Engineer: The target is an Lsm14-like N-terminal domain-containing protein from Rotaria: MSFENFVNWTVSIDCGSTIGNYQGQIKSVDGINQRLTLKNAFHNGILIDQDGSNNVTIKAKDIIDLNLLSQPGSLFQLPKTIHKKIIS

The starting nanobody, numbered sequentially, is: QVQLVESGGGLVQSGDSLRLSCTASGRTYSILAMGWYRQAPGKRRELVADIFNNGIINYADSVKGRFTISRDNTKDTVYLQMNSLKPEDTAVYYCNAYIIRTLLEYWGKGTQVTVSS

Structure prediction before any mutation:
């Protein structure tokens, strides 16, 4: 089980003073390799552009804190169990 | 390594109160969310309450107004105050946490709550 319940949430990720802050929507979470990928991502307020991609993959060990800012659509943050209960 | 340790379960009578606690031990990094789920015999596990680092709290409809979730100032301990207990609240109560540094969800072993009429 992983953070998959939070895919598409808009988040702010604090990675400390050296790396800085990321903001974007969670695209995927890889709990096995402990990596999180953001889409539509900003780094220190600047949109990331890597070959036309606005994605960034962040190592979990570099994350100091993660703040949920908003969910697209009508649902708030849901644990994995609530995710299973979302039925049409 | 992270472990969730629940305490406070027991046998009580209808109308009584009970307070559960859960402490995340091991790596004491930031926690995205902690919560309580319960499972009664023959039923599936259901959310009781959860609390997120952004301040959002959710309750199951069946416990609203009777149960209160709260966090210690240290953010590693979550509490569930259960008032006006009913026999239908009888279940194993599980603590749950989303740990940011590992990007994993963790579960406690559960604590039995039994409410007799």
């Amino acid at each position: 089980m992983s953070f998959e319940n939070f895919v598409n949430w808009t988040v702010s990720i604090d990675c400390g003073s050296t790396i800085g802050n990321y903001q974007g929507q969670i695209k995927s979470v890889d709990g096995i390799n402990q990596r999180l990928t953001l889409k539509n991502a900003f780094h220190n307020g600047i949109l990331i552009d890597q070959d036309g991609s606005n994605n960034v993959t962040i190592k979990a060990k570099d994350i100091i804190d993660l703040n949920l800012l908003s969910q697209p659509g009508s649902l708030f943050q849901l644990p994995k169990t609530i995710h299973k209960k979302i039925i049409s | 390594q992270v472990q969730l340790v629940e305490s406070g379960g027991g046998l009580v009578q209808s109308g009584d109160s009970l307070r559960l606690s859960c402490t995340a031990s091991g790596r004491t990094y930031s926690i995205l969310a902690m919560g309580w789920y319960r499972q009664a015999p023959g039923k599936r596990r259901e959310l009781v309450a959860d609390i997120f680092n952004n301040g959002i709290i959710n309750y199951a409809d069946s416990v609203k107004g009777r149960f209160t979730i709260s966090r210690d100032n240290t953010k590693d301990t979550v509490y569930l105050q259960m008032n006006s207990l009913k026999p239908e609240d009888t279940a194993v109560y599980y603590c749950n946490a989303y740990i940011i540094r590992t990007l994993l969800e963790y579960w406690g072993k559960g604590t039995q709550v039994t409410v007799s009429s």

Analyst: Every structure and binding verdict here comes from computation, not from experiment.

Engineer: What does I99→M/L103→V do in the binder's CDR3? I99 grazes target F3, while L103 nestles among target F3, V29, Q34, R35, L36 and A60.

Analyst: It is predicted to diminish binding sharply, so the starting design remains the parent. No reliable bound arrangement emerges. Valine may be too short for that pocket, though either edit could be responsible.

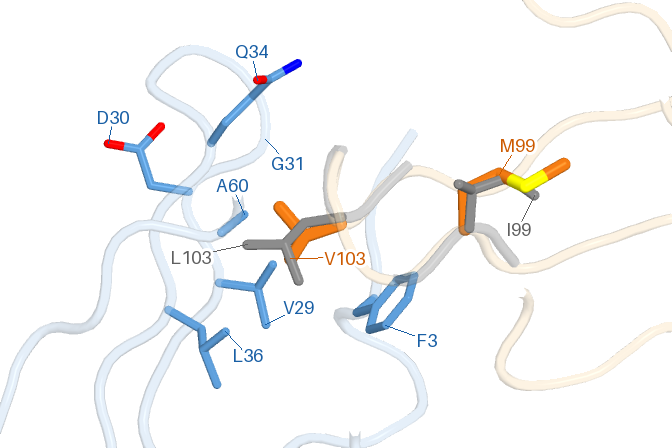
I99→M/L103→V near target F3, V29 and L36, with old side chains gray, new ones orange and target residues blue. In every panel, a dashed line is a polar contact in that particular model; the discussion ignores those that don't recur across predictions.

Engineer: And T102→F/L103→I? T102, beside that same leucine, brushes target G31, Q34 and A60.

Analyst: This is expected to be a far weaker binder, and its placement is uncertain. Isoleucine matches leucine in size, so its branching may fit poorly, or phenylalanine may crowd the loop.

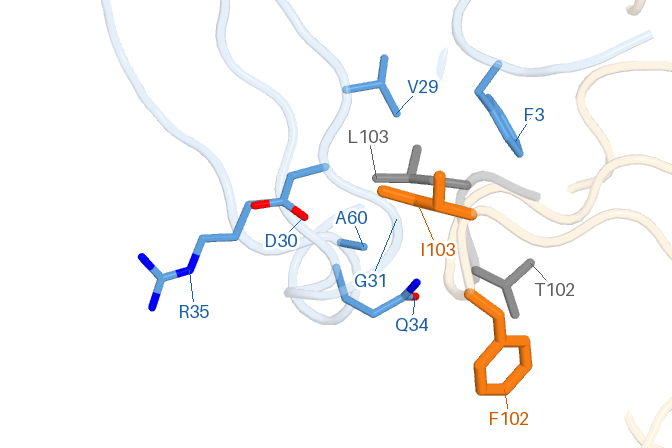
T102→F/L103→I near target G31, Q34 and A60.

Engineer: What about L32→F/Y98→L? L32 in CDR1 meets target F3, F6 and L68. Y98 in CDR3 lies against target F3 and F6 and hydrogen-bonds to N5.

Analyst: The pair is predicted to boost binding, and this design becomes the parent. F32 adds target L66, while L98 sits against target M1, S2 and F3. Binder Y37 and D50 also engage target M1. The hydrophobic surfaces probably fit more closely, but neither edit can take sole credit.

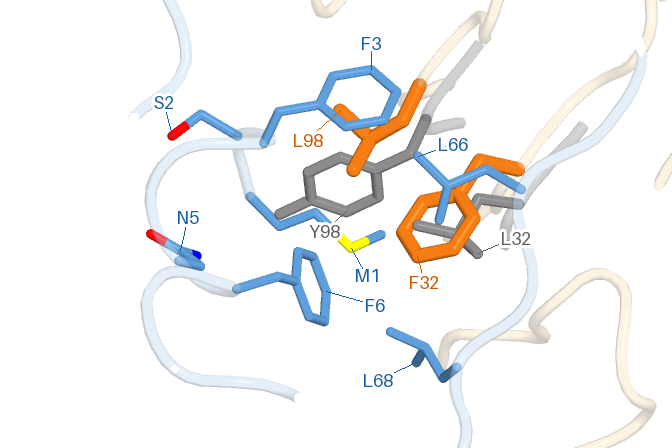
L32→F/Y98→L beside target M1, F3, F6 and L66.

Engineer: From there, how does F32→L/L98→F fare, changing both of those neighbours of target F3?

Analyst: It is expected to hurt badly. Both positions keep their partners, but binder Y37 and D50 lose target M1. A ring at 98 may displace the target's N-terminus, or leucine may fill less space at 32.

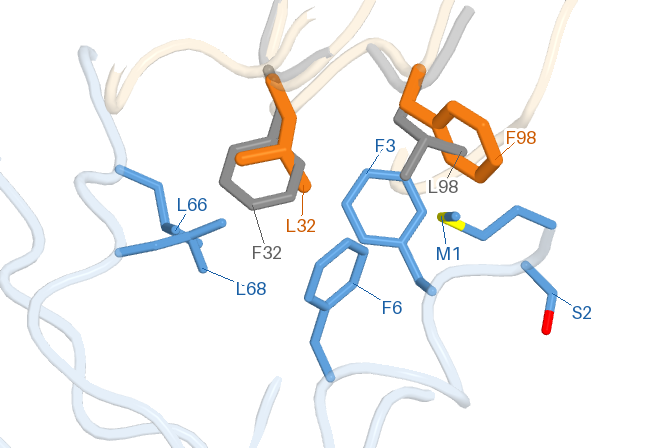
F32→L/L98→F beside target M1, F3 and F6.

Engineer: And N96→F/L103→Y? N96 in CDR3 skims target M1, and L103 fills the pocket by target V29 and L36.

Analyst: The design is expected to be a much weaker binder than the parent. There is no dependable model of the complex, but tyrosine may be too large for the pocket.

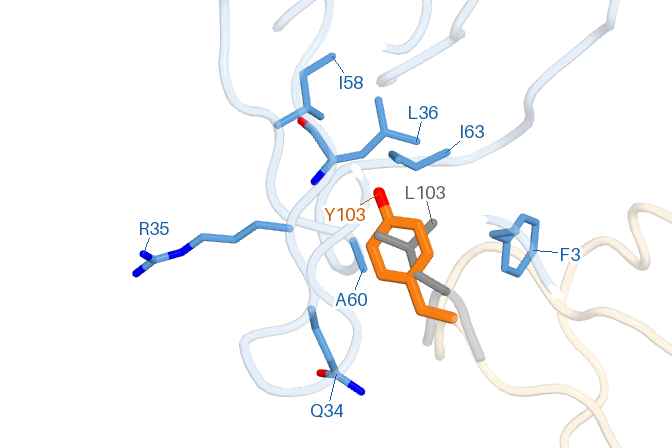
L103→Y among target F3, L36 and A60.

Engineer: What of L98→V/L103→Y, pairing that pocket edit with a change to the leucine against target M1, S2 and F3?

Analyst: It is predicted to diminish binding greatly, again without a settled placement. Suspicion falls on the shared tyrosine, although it never appears alone.

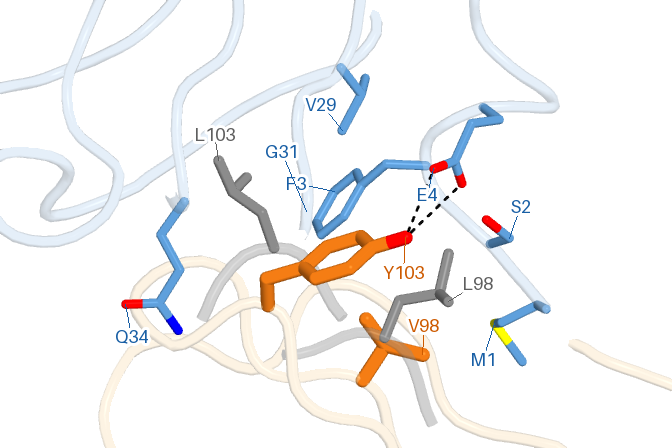
L98→V/L103→Y near target S2, F3 and V29.

Engineer: How about I99→T/E105→R in CDR3? I99 lightly touches target F3, and E105 rests on target S2, hydrogen-bonding to its backbone.

Analyst: These edits are expected to hurt considerably. T99 stays marginal, R105 bonds to the target's M1 backbone instead, and binder L104 loses target G31. The long, positive side chain may shift the loop.

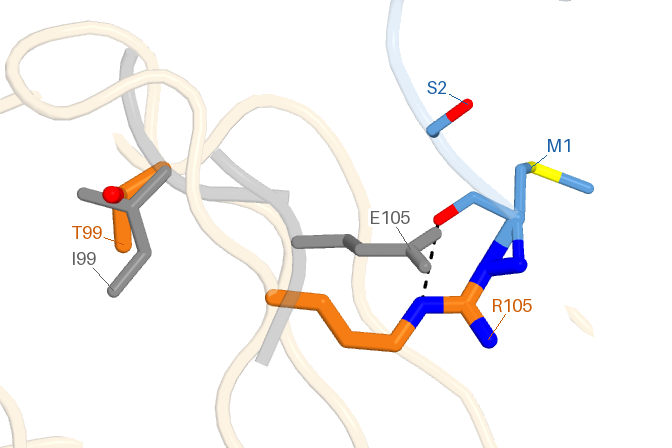
I99→T/E105→R with target M1 and S2.

Engineer: And I100→T/E105→Q? I100 in CDR3 lies along target I63, D65 and L66, while E105 has that bond to target S2.

Analyst: This is expected to be a weaker binder. T100 loses target L66, and Q105 touches S2 without the bond. New hydrogen bonds elsewhere apparently cannot make up for those losses.

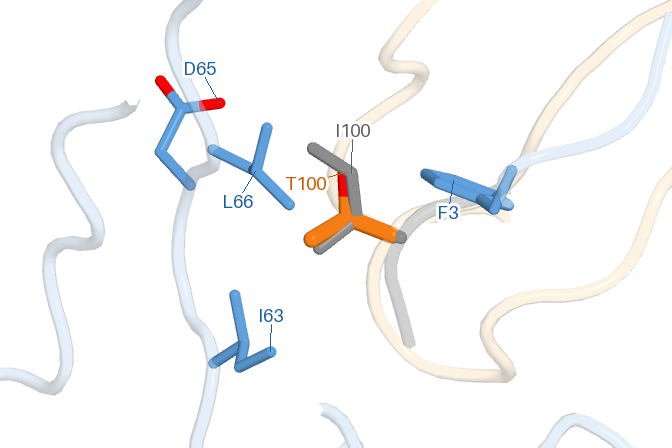
I100→T beside target I63, D65 and L66.

Engineer: What happens with R101→M/L103→T? R101 in CDR3 just reaches target A60 and K61, and L103 occupies its pocket.

Analyst: The pair is predicted to diminish binding severely, leaving no trustworthy arrangement to inspect. Small, polar threonine is plausibly a poor substitute in a largely greasy site.

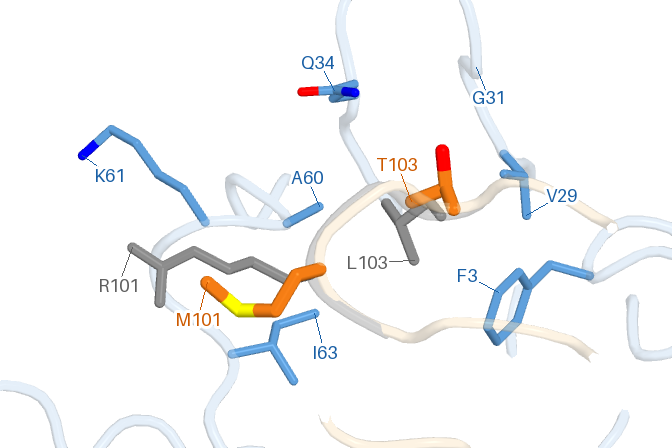
R101→M/L103→T near target V29, A60 and K61.

Engineer: And D50→L/I99→F? D50 in CDR2 touches target M1, and I99 grazes target F3.

Analyst: That is expected to hurt. Both positions keep similar contacts, and backbone hydrogen bonds even appear elsewhere, so the contacts do not explain it.

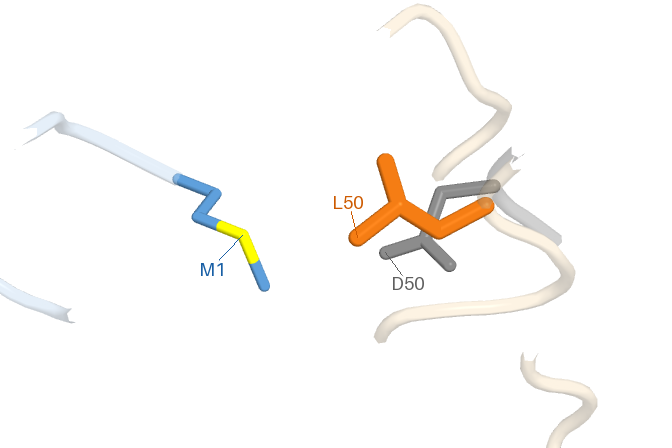
D50→L beside target M1.

Engineer: What about I56→P/T102→L? I56 in CDR2 has no lasting partner, while T102 brushes target G31, Q34 and A60.

Analyst: This is expected to be a far weaker binder. P56 finds no partner and L102 stays peripheral, so the contacts say little. Proline might distort the CDR2 backbone.

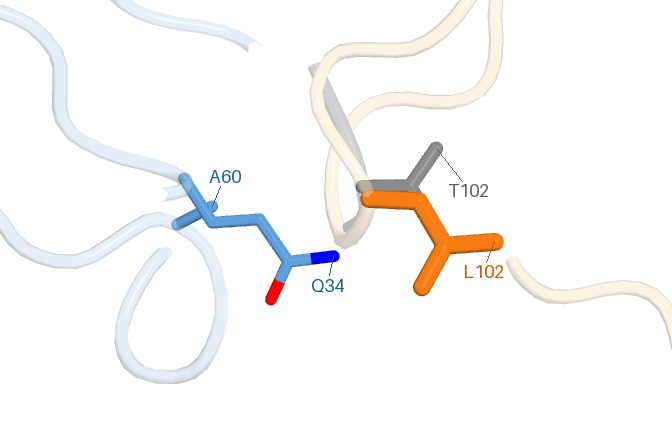
T102→L beside target Q34 and A60.

Engineer: How does S30→N/E105→A fare? S30 in CDR1 hydrogen-bonds to the target backbone at I64, and E105 does so at S2.

Analyst: It is expected to help, and both edits carry forward. N30 keeps the I64 bond, A105 touches S2 without bonding, and binder N54 regains a bond to the target's L68 backbone. Better alignment along that strand may outweigh the lost bond.

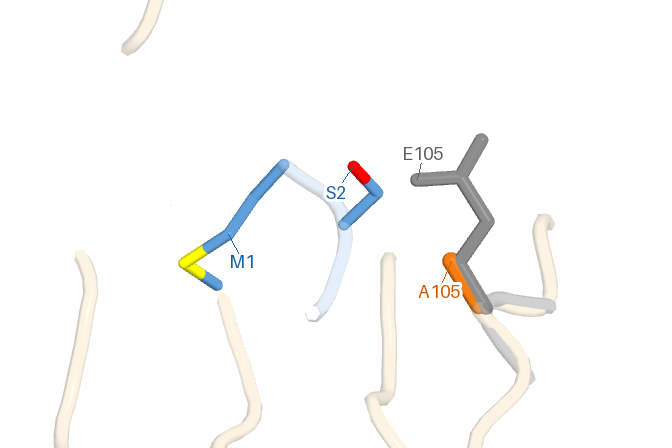
E105→A beside target M1 and S2.

Engineer: And I56→M/N96→Y? I56 still lacks a steady contact, and N96 only skims target M1.

Analyst: These edits are predicted to boost binding, giving a new parent. M56 reaches target W9 and Y96 lies against M1, although binder Y37 loses its bond to M1 and A105 leaves target S2. Both new side chains probably bury more nonpolar surface at the rim.

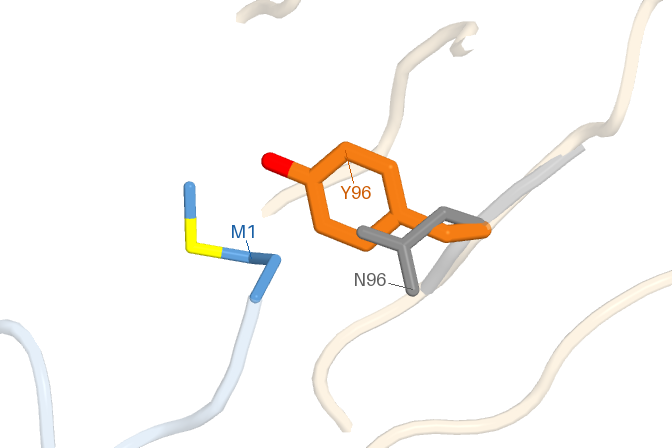
N96→Y beside target M1.

Engineer: What of F32→T/I100→Y? F32 covers target F3, F6, L66 and L68, and I100 meets target I63, D65 and L66.

Analyst: The pair is expected to hurt greatly. Y100 adds hydrogen bonds to target D65 and the I64 backbone, but T32 loses L66, and binder N53 loses its bonds to target D65 and N67. Extra polar contacts may not repay stripping a ring from the hydrophobic patch.

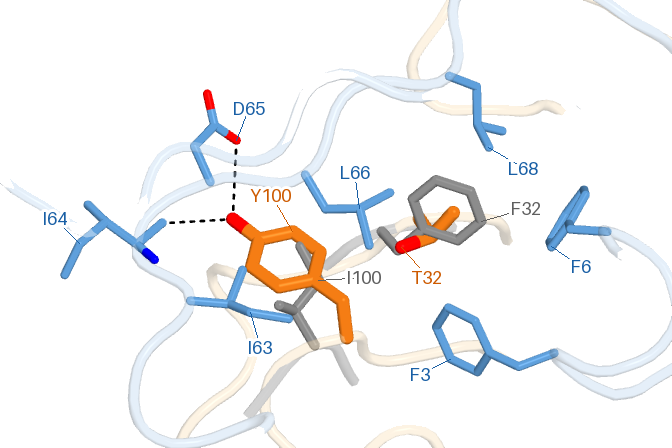
F32→T/I100→Y near target F3, F6, D65 and L66.

Engineer: And N53→D/Y96→D? N53 in CDR2 hydrogen-bonds to target D65, N67 and the L66 backbone, while Y96 rests on target M1.

Analyst: This is expected to be a much weaker binder. D53 loses those bonds and sits near the negative D65, which likely repels it. D96 trades packing for a bond to M1's backbone, and binder M56 loses target W9.

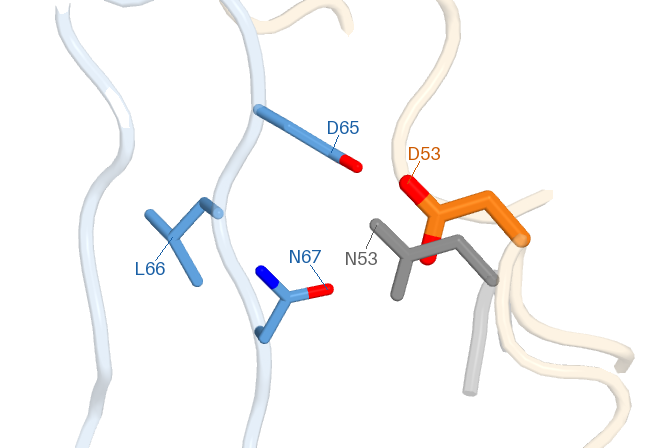
N53→D beside target D65, L66 and N67.

Engineer: How about F32→Y/L103→Y, changing the ring on target F3 and F6 along with the pocket leucine?

Analyst: It is predicted to diminish binding steeply. As with every design carrying Y103, no convincing complex emerges, so the effect of the hydroxyl at 32 cannot be separated.

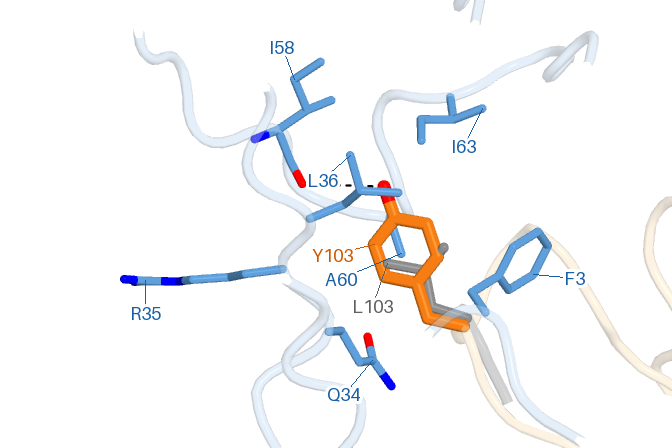
L103→Y among target F3, Q34, L36 and A60.

Engineer: And L98→Q/R101→D? L98 contacts target M1, S2 and F3, and R101 now leans on target K61.

Analyst: These edits are expected to hurt substantially. Q98 bonds to the S2 backbone but loses M1, and D101 leaves K61 despite their opposite charges. Lost packing is a plausible cause.

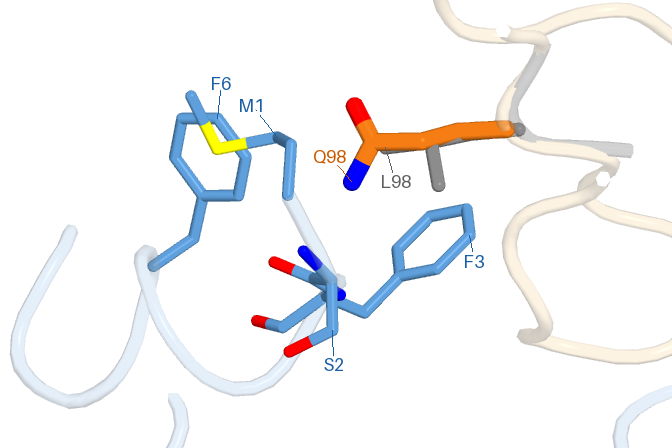
L98→Q near target M1, S2 and F3, with the old binder laid onto the new pose.

Engineer: Which design comes out best overall?

Analyst: The one carrying S30→N/L32→F/I56→M/N96→Y/Y98→L/E105→A, which is expected to be a far stronger binder than the start: QVQLVESGGGLVQSGDSLRLSCTASGRTYNIFAMGWYRQAPGKRRELVADIFNNGMINYADSVKGRFTISRDNTKDTVYLQMNSLKPEDTAVYYCYALIIRTLLAYWGKGTQVTVSS

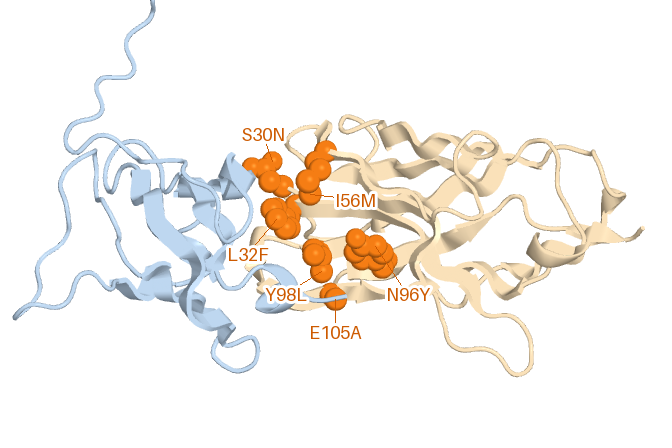
The final complex, with the target pale blue, the binder pale orange and side chains that differ from the start as orange spheres.

Engineer: What does this target want from a binder?

Analyst: The predictions favor well-fitted hydrophobic side chains: L103 in the pocket by target V29 and L36, F32 and F52 over target F6 and L68, L98 against target M1 and F3, and I100 along target I63 and L66. At the rim, they favor M56 on target W9 together with Y96 on target M1. Neutral polar groups at binder 30, 53 and 54 suit the target backbone from I64 to L68.

They disfavor an acid near target D65 and polar replacements for the packing residues. Every design replacing L103, whether with valine, isoleucine, threonine or tyrosine, loses a reliable pose. Because the edits come in pairs, these single-position preferences remain inferences.